Substitutions at the interface of a minibinder and a Lachnospiraceae site-specific integrase

The starting design was a helical minibinder of 94 residues that lay across a site-specific integrase from Lachnospiraceae, meeting it mainly through its second and third helices. All structures and binding changes described here were computed, and none was measured.

Target sequence: MNEKNSYWYQLKDGFIDFLREKGYGKSSYTHYRGQIDFLIRYANALGYTEYSPEIGQAFLESEARLREWNPKVLSFKATVIRHLDEYINGRNYTFARLRIFYQCPECFESELDAFLQTLRDEGYKEITIRQYRTQLVKMLRCFSENGIASWKDVNAGCVQQAFGESANRAIFATYARKFFAYLVGRELQPPIIQAYSLRYVIQRGCHPSTHMKK

Starting binder sequence: MSKLEKLLTDEVVKESVSAYQSMFDEFFGNGEIDDIDDLIDNNAEILYDYYKFNYGVEVPKSKLKKMLTDYNDNDFYSDDPVKAFRKKFEKVLK

Here is the predicted structure of the unmutated complex.
Amino acid sequence: MNEKNSYWYQLKDGFIDFLREKGYGKSSYTHYRGQIDFLIRYANALGYTEYSPEIGQAFLESEARLREWNPKVLSFKATVIRHLDEYINGRNYTFARLRIFYQCPECFESELDAFLQTLRDEGYKEITIRQYRTQLVKMLRCFSENGIASWKDVNAGCVQQAFGESANRAIFATYARKFFAYLVGRELQPPIIQAYSLRYVIQRGCHPSTHMKK
Amino acid sequence: MSKLEKLLTDEVVKESVSAYQSMFDEFFGNGEIDDIDDLIDNNAEILYDYYKFNYGVEVPKSKLKKMLTDYNDNDFYSDDPVKAFRKKFEKVLK
Repeated sequence: MNEKNSYWYQLKDGFIDFLREKGYGKSSYTHYRGQIDFLIRYANALGYTEYSPEIGQAFLESEARLREWNPKVLSFKATVIRHLDEYINGRNYTFARLRIFYQCPECFESELDAFLQTLRDEGYKEITIRQYRTQLVKMLRCFSENGIASWKDVNAGCVQQAFGESANRAIFATYARKFFAYLVGRELQPPIIQAYSLRYVIQRGCHPSTHMKK
Repeated sequence: MSKLEKLLTDEVVKESVSAYQSMFDEFFGNGEIDDIDDLIDNNAEILYDYYKFNYGVEVPKSKLKKMLTDYNDNDFYSDDPVKAFRKKFEKVLK
């Protein structure tokens, strides 16, 4: 029967309370707590009496060898250990992360910004608007890298190329479809590209990699 | 097959699960999102758009958020995540 006042439970409770104080929701700190429980079992099984970042790294290496974890589970475990290490290094630290801000090609920026504002006006959360922007800018940069500098030149081929570079084509197609529907309502793209780009992705089974040459 | 029945096919349910799991790893594991509730809000809104634009079905965002919260809390590591998602998604569509 576990005691709440042991060193490990005090570390866990302190870390989770800190996450809650920073505004983390229940779904988030529930997952963090679960990973700390795995870490504590690992540390206790090896006779460790105190946590250190070296133990955190050994835990991650052990978990990677334990079984064939889904890569996202391993990535999350690493994130939890990174945040725990940051927590124990001081009370005044903040969770800092570099947000990647992709530059939109100038020729497309006005329409992109107007579209994102429509999402804001519809009540979409800011995180969703940022993800829309990130994915759409990746597509628009792909257009620019292929010499497309105007909506008139956008064609099925350049959209298909951008979809082929996406890790999740169904979700990418969803972002693109909503944006293209907005552009069609403003008569800014050839009508044919809307149909081909979205149907083409669906017809190919929405797989992250192309199946044509693999 | 009705529009609602199409959302419960293996293809659509597998894609819904894949989209959530992929965003979990891509955004949370890479440090772009450090709050799973933000991830759930994002996915509820994206799945709303996915069902609307691909299948013509408007599933309320609030119901998707509640379902994804429950799925994340109770079923994320399930041995059969597609079956678990489908079971909860059926309730949302009623």

Binder helix 2 ran from target A170 and I171 to target K72, F76 and T79. Helix 3 began against target S27 and S28, then presented acidic side chains to target Y124, K125, T128 and K178. The end of helix 4 and the following loop rested on target H31. Each design altered the working design, meaning the best binder found up to that point.

The first design was E15M+E45Y. Binder E15 had touched target A170, while E45 had lain against target Y124 and hydrogen-bonded to T128 and the K125 backbone. Predicted affinity declined sharply, and the starting design was retained. The variant could not be placed reliably on the target. Loss of the glutamate's hydrogen bonds was a plausible cause, although neither substitution was tested alone.

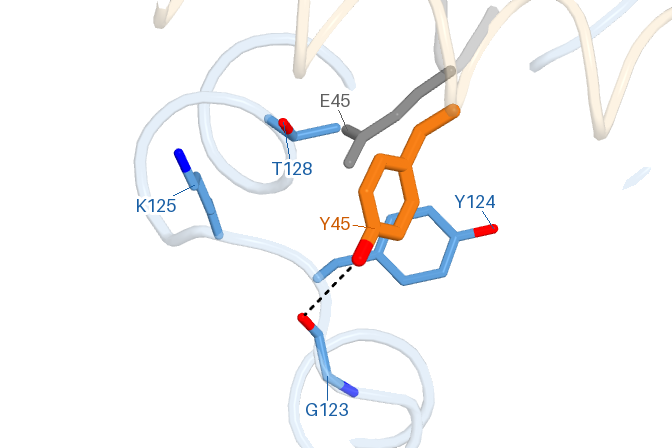
E45Y is shown with the old side chain in gray, the new one in orange, and target G123, Y124, K125 and T128 in blue. Throughout, dashed lines are the polar contacts of just the one model drawn; a bond that most other predictions lack is treated as absent in the text.

D25S replaced a helix 2 aspartate that had contacted target K72 and hydrogen-bonded to target S75. This variant's computed binding was stronger, and it became the working design. The serine kept the K72 contact without the hydrogen bond. Elsewhere, binder E32 gained a salt bridge to target R97 and binder N42 a hydrogen bond to target Q131, so the benefit may have come from letting the surrounding interface settle.

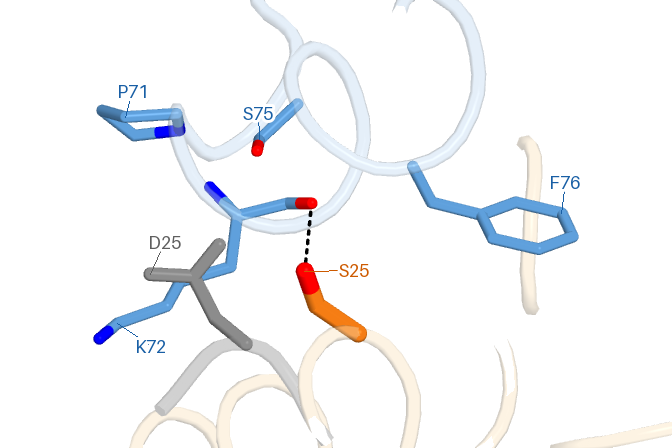
D25S is shown beside target P71, K72, S75 and F76.

G29E+I33V+E45P altered helix 2, the following loop and helix 3. Binder G29 had grazed target T79 and R82, I33 had grazed target I127, and E45 had hydrogen-bonded to target K125 and T128. The set amounted to a large predicted downgrade in binding and was dropped. No dependable bound arrangement emerged. Proline tends to disrupt helices, and glutamate needs far more room than glycine, so either could have contributed.

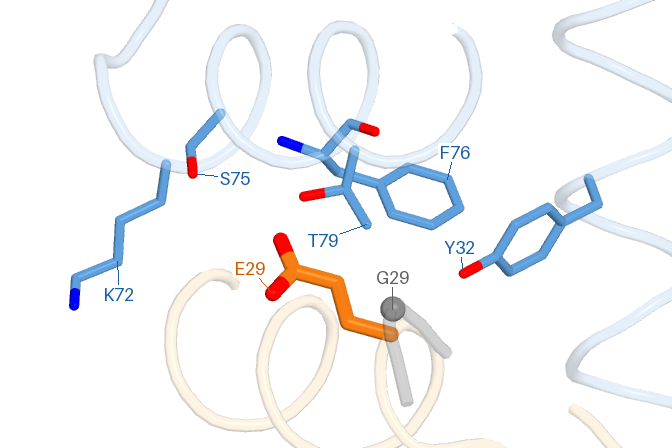
G29E is shown with target Y32, K72, S75, F76 and T79.

F24A+Y50M removed two aromatic rings from the binder. F24 in helix 2 had leaned on target H31 and F76, and Y50 in helix 3 on target A170 and I171. The predicted binding outlook was positive, and both substitutions were carried forward. The alanine made no persistent contact, and the methionine retained only target A170. These contacts did not explain the gain, though less bulk may have let the helices sit more comfortably.

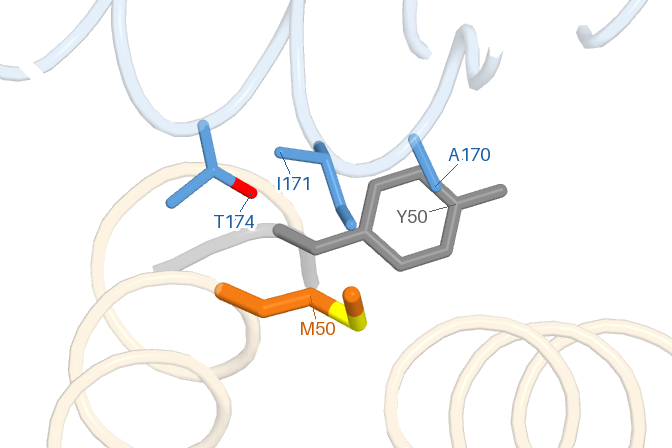
Y50M is shown beside target A170, I171 and T174.

N30G changed the end of helix 2, where the asparagine had touched target R97 and hydrogen-bonded to it through the binder backbone. With glycine swapped in, the binder was predicted to bind much like the working design, which stayed unchanged. The glycine only brushed R97, while binder I46 gained contact with target Y175 and binder N72 with target H31, perhaps offsetting the loss.

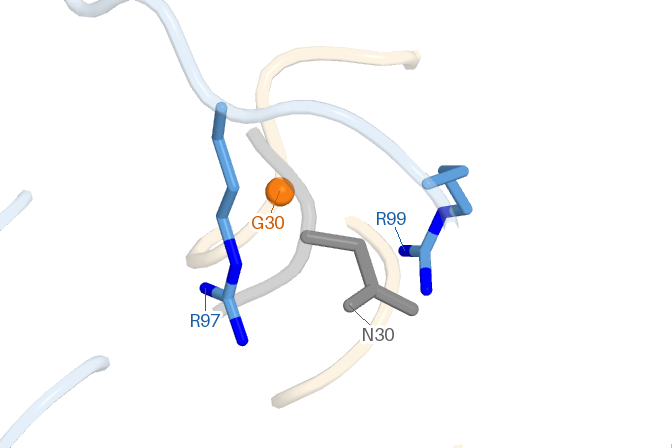
N30G is shown with target R97 and R99.

In Q21D+D38E, the helix 2 glutamine had hydrogen-bonded to target N70 and touched K72, and the helix 3 aspartate had formed a salt bridge with target K125. With this pair, the modelled binder held the target more firmly, and both were kept. Binder D21 preserved the N70 bond and added a salt bridge to K72, whereas E38 gave up its bridge and only skimmed target R97 and I127. The new charge pair was the likelier source of the gain, but its effect was not isolated.

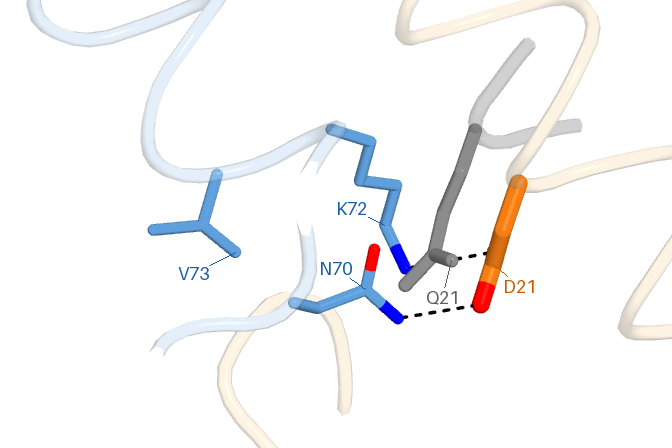
Q21D is shown beside target N70, K72 and V73.

The next design was K14E+G29S+N42V. In helix 2, K14 had made no lasting contact and G29 had brushed target S75. In helix 3, N42 had touched target I127 and hydrogen-bonded to T128. Predicted affinity improved, and all three entered the working design. Binder E14 remained off the interface, S29 lightly met target S75 and R82, and V42 rested against target K125 and I127. Valine may have suited the nonpolar surface of the isoleucine and the lysine's carbon chain, although the credit could not be divided.

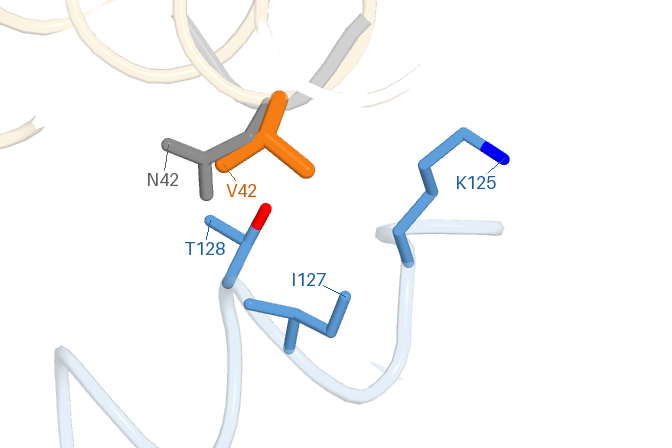
N42V is shown with target K125, I127 and T128.

Y20E+E32Q replaced a helix 2 tyrosine that had grazed target K72 and a loop glutamate that had touched target I127 and formed salt bridges with R99 and R130. The computed binding of this variant was far weaker, and it was rejected. The binder shifted, and helix 2 lost its contacts with target N168, A170 and I171. Binder E20 found no steady partner, while Q32 lay against target R97 and L98 and bonded to the L98 backbone. That bond probably could not replace the attraction between a carboxylate and the arginines, though Y20E may also have contributed.

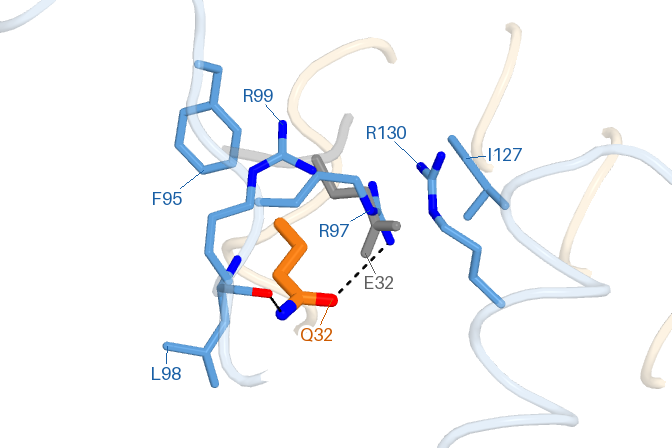
E32Q is shown among target F95, R97, L98, R99, I127 and R130.

M50F+F53R changed helix 3, where M50 had contacted target T174 and F53 had lain against target R177 and K178. The pair represented a large predicted downgrade and was discarded. Binder F50 held no stable contact, R53 sat near the positive charge of target K178, and helix 2 lost hydrogen bonds to target N70 and N168. Charge repulsion was a likely cause. A poor fit for a ring at position 50 would also agree with the earlier gain when tyrosine was removed there.

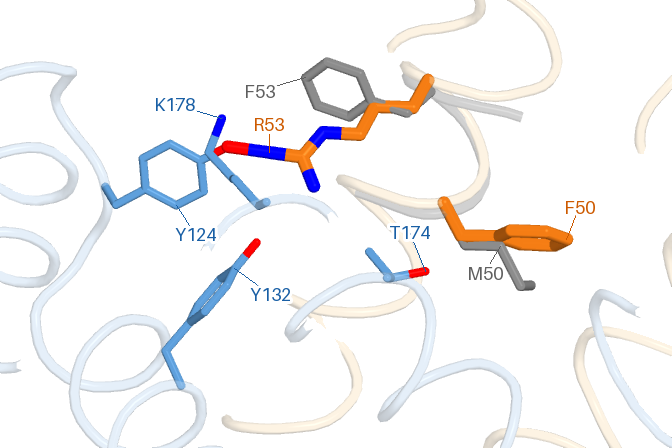
F53R and M50F are shown with target Y124, Y132, T174 and K178, with the old binder laid onto the new pose.

G31A added a methyl group to a loop residue that had lightly touched target F95 and R97. The predicted outlook for binding was neutral, and glycine was retained. The alanine grazed target R82 and F95, and binder F28 lost a backbone hydrogen bond to target T79. This marginal position apparently had room for a methyl group but little use for one.

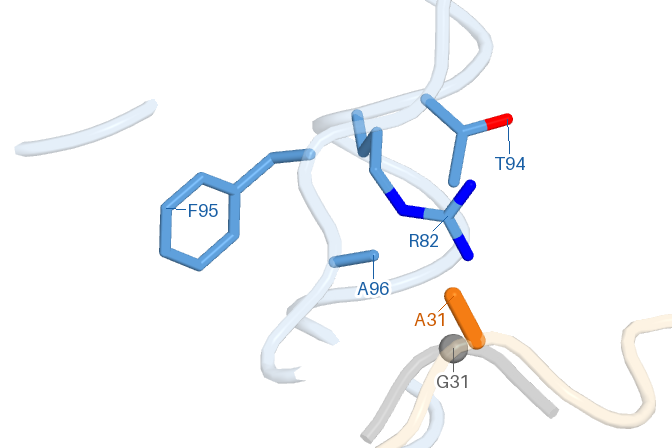
G31A is shown beside target R82, T94, F95 and A96.

D41L replaced a helix 3 aspartate that had rested on target K125. Swapping in leucine left expected binding about where it was, so the substitution was not adopted. Leucine touched the same lysine, suggesting that this contact did not depend on a negative charge.

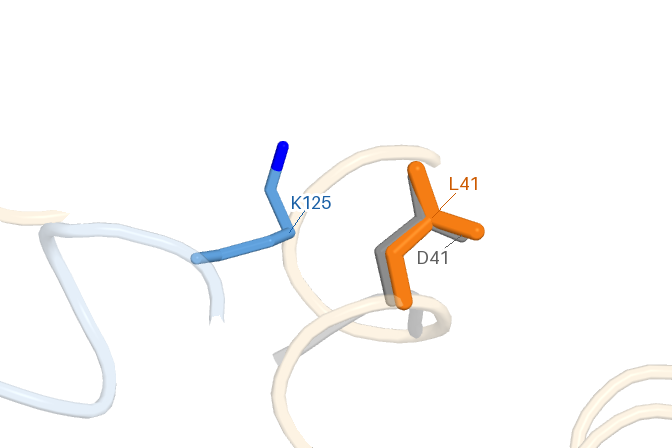
D41L is shown with target K125.

In S25N+E45D, the helix 2 serine had touched target P71, and the helix 3 glutamate had engaged target Y124, K125 and T128. With both substitutions, the modelled binder held the target about as firmly, and the working design stood. Binder N25 added contact with target K72 and a hydrogen bond to S75, while the shorter D45 lost its hydrogen bonds and scarcely reached target Y124 and T128. A gain at one site may have balanced a loss at the other.

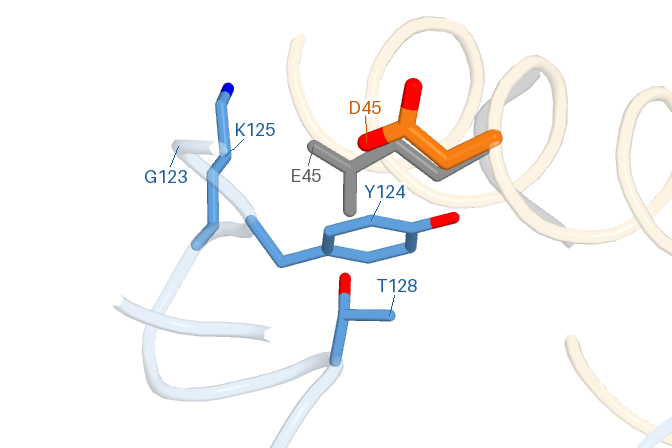
E45D is shown beside target G123, Y124, K125 and T128.

I36E+Y77Q altered two binder residues that met target H31. I36, at the start of helix 3, had also touched target S27, S28 and F76. The loop residue Y77 had hydrogen-bonded to target H31 and Q35 and lain against W69 and V73. Predicted affinity declined, and neither substitution was kept. The binder moved, leaving E36 in faint contact with target S27 and Q77 without a steady partner. The polar replacements probably covered this partly aromatic surface less well.

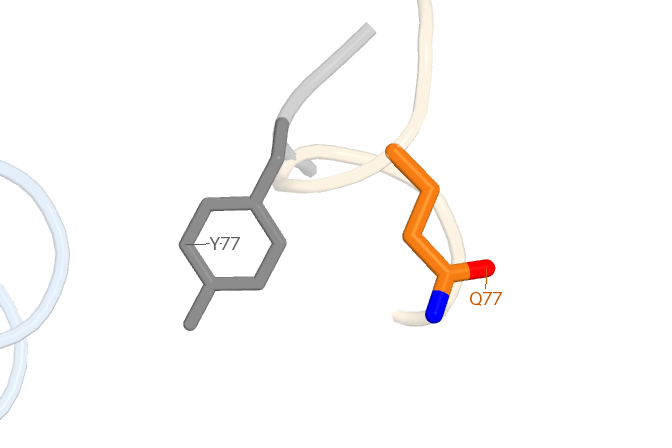
Y77Q is shown with the old binder laid onto the new pose and no target residue close enough to be drawn.

E11K+F27W+D73R came next. In helix 2, E11 had lacked a steady contact and F27 had touched target I127, while D73 in helix 4 had hydrogen-bonded to target S27. This variant's binding was predicted to be weaker, and it was set aside. Binder W27 still met I127, but neither K11 nor R73 engaged the target, and binder V42 lost its own I127 contact. The missing S27 bond or crowding by the larger ring could have been responsible.

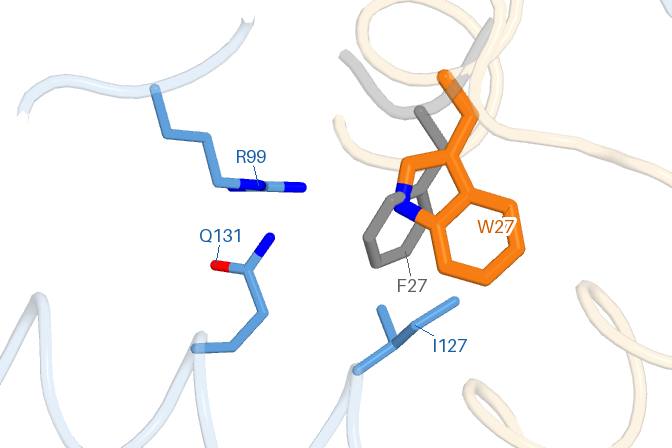
F27W is shown with target R99, I127 and Q131, with the old binder laid onto the new pose.

A24I+D49N+F76L spanned the interface. A24 in helix 2 had come to touch target K72. D49 in helix 3 had hydrogen-bonded to target Y124 and Y132 and formed a salt bridge with K178, and the binder's loop residue F76 had nestled among target H31, K72, V73 and F76. The combination was a large downgrade in computed binding and was not retained. In a shifted pose, binder I24 had no lasting contact, N49 touched only target T174, and L76 only target H31. Loss of the charge, loss of the ring and renewed bulk at position 24 were all plausible causes.

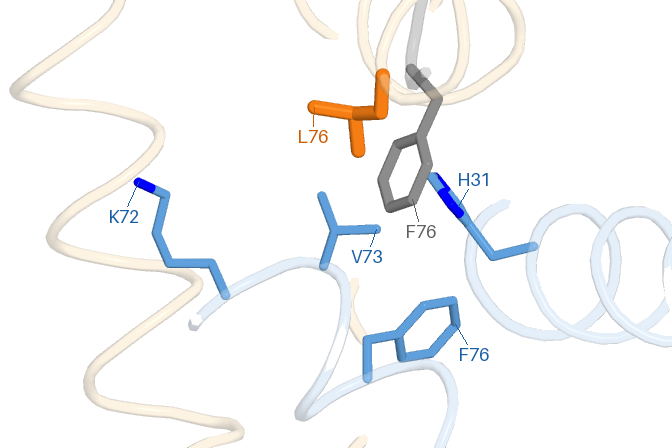
Binder F76L is shown among target H31, K72, V73 and F76.

E11K+D73N again changed binder E11, which had no steady partner, and D73, which had bonded to target S27. The binding outlook was predicted to be neutral, and the working design was unchanged. Binder K11 just reached target I202, and N73 kept the S27 hydrogen bond. Position 73 therefore seemed to need a short hydrogen-bonding group more than a charge, and E11K was unlikely to explain the earlier decline by itself.

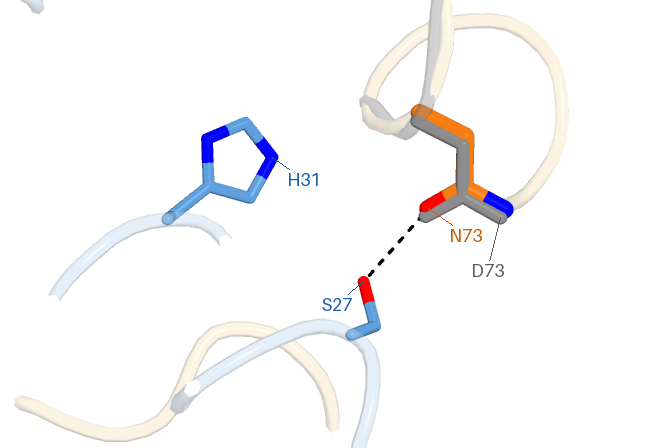
D73N is shown beside target S27 and H31.

D35A trimmed the loop aspartate just before helix 3, which had touched target Y24 and hydrogen-bonded to target S28. Swapping in alanine produced a far weaker predicted binder, and the aspartate was retained. No reliable complex was obtained. Because this substitution was made alone, the loss could be assigned to position 35. The aspartate probably anchored the loop to S28, and it may also have capped the start of helix 3, as aspartates often do.

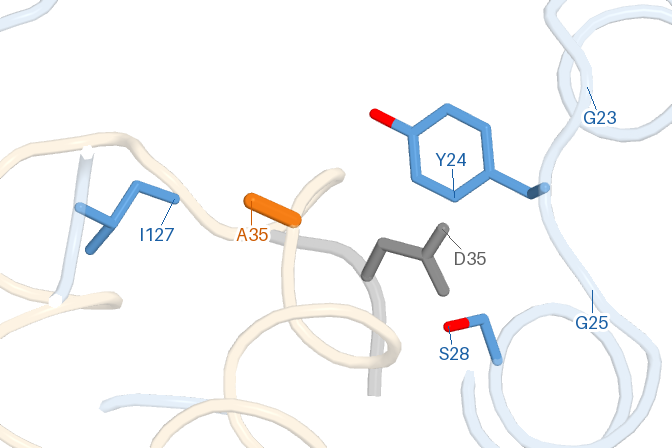
D35A is shown with target G23, Y24, G25, S28 and I127, with the variant laid onto the earlier design's pose.

The best design overall carried K14E+Q21D+F24A+D25S+G29S+D38E+N42V+Y50M. It was predicted to bind far better than the starting design, and its interface was modelled with confidence.

Final binder sequence: MSKLEKLLTDEVVEESVSAYDSMASEFFSNGEIDDIDELIDVNAEILYDMYKFNYGVEVPKSKLKKMLTDYNDNDFYSDDPVKAFRKKFEKVLK

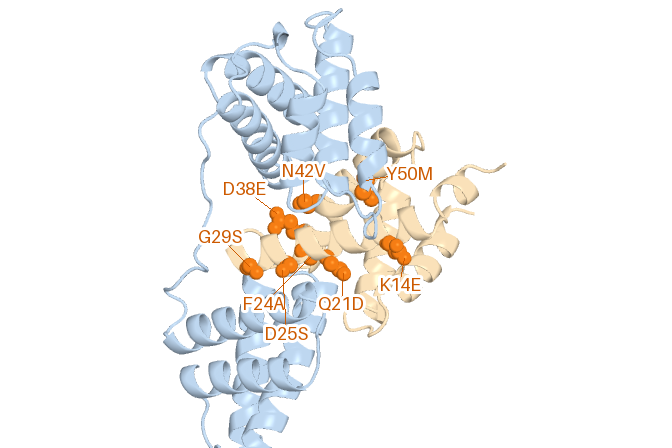
The whole final complex is shown with the target in pale blue, the binder in pale orange, and side chains that differ from the start as orange spheres.

Taken together, the predictions favored a binder that met this target's basic and polar residues with well-placed acidic side chains. The clearest case was binder D35, bonded to target S28. Evidence from combined substitutions also supported binder D21 at target N70 and K72, E32 at target R99 and R130, and D49 at target Y124, Y132 and K178. Binder E45 supplied hydrogen bonds to target K125 and T128, although aspartate was tolerated there alongside S25N. At binder position 73, either aspartate or asparagine served target S27.

Between these polar anchors, the predictions favored nonpolar and aromatic packing, with binder I36, F76 and Y77 around target H31, binder F27 and V42 on target I127, and binder F53 against target R177 and K178. The better designs had small residues at binder positions 24, 25 and 29 and methionine at 50, while positions 30, 31 and 41 tolerated the replacements tried. The changes to avoid, mostly inferred from combinations, were removing the acids at binder positions 32, 35 and 49, placing proline or tyrosine at 45, making 36 and 77 more polar, adding bulk at 24, 27 or 50, and introducing arginine at 53 or 73.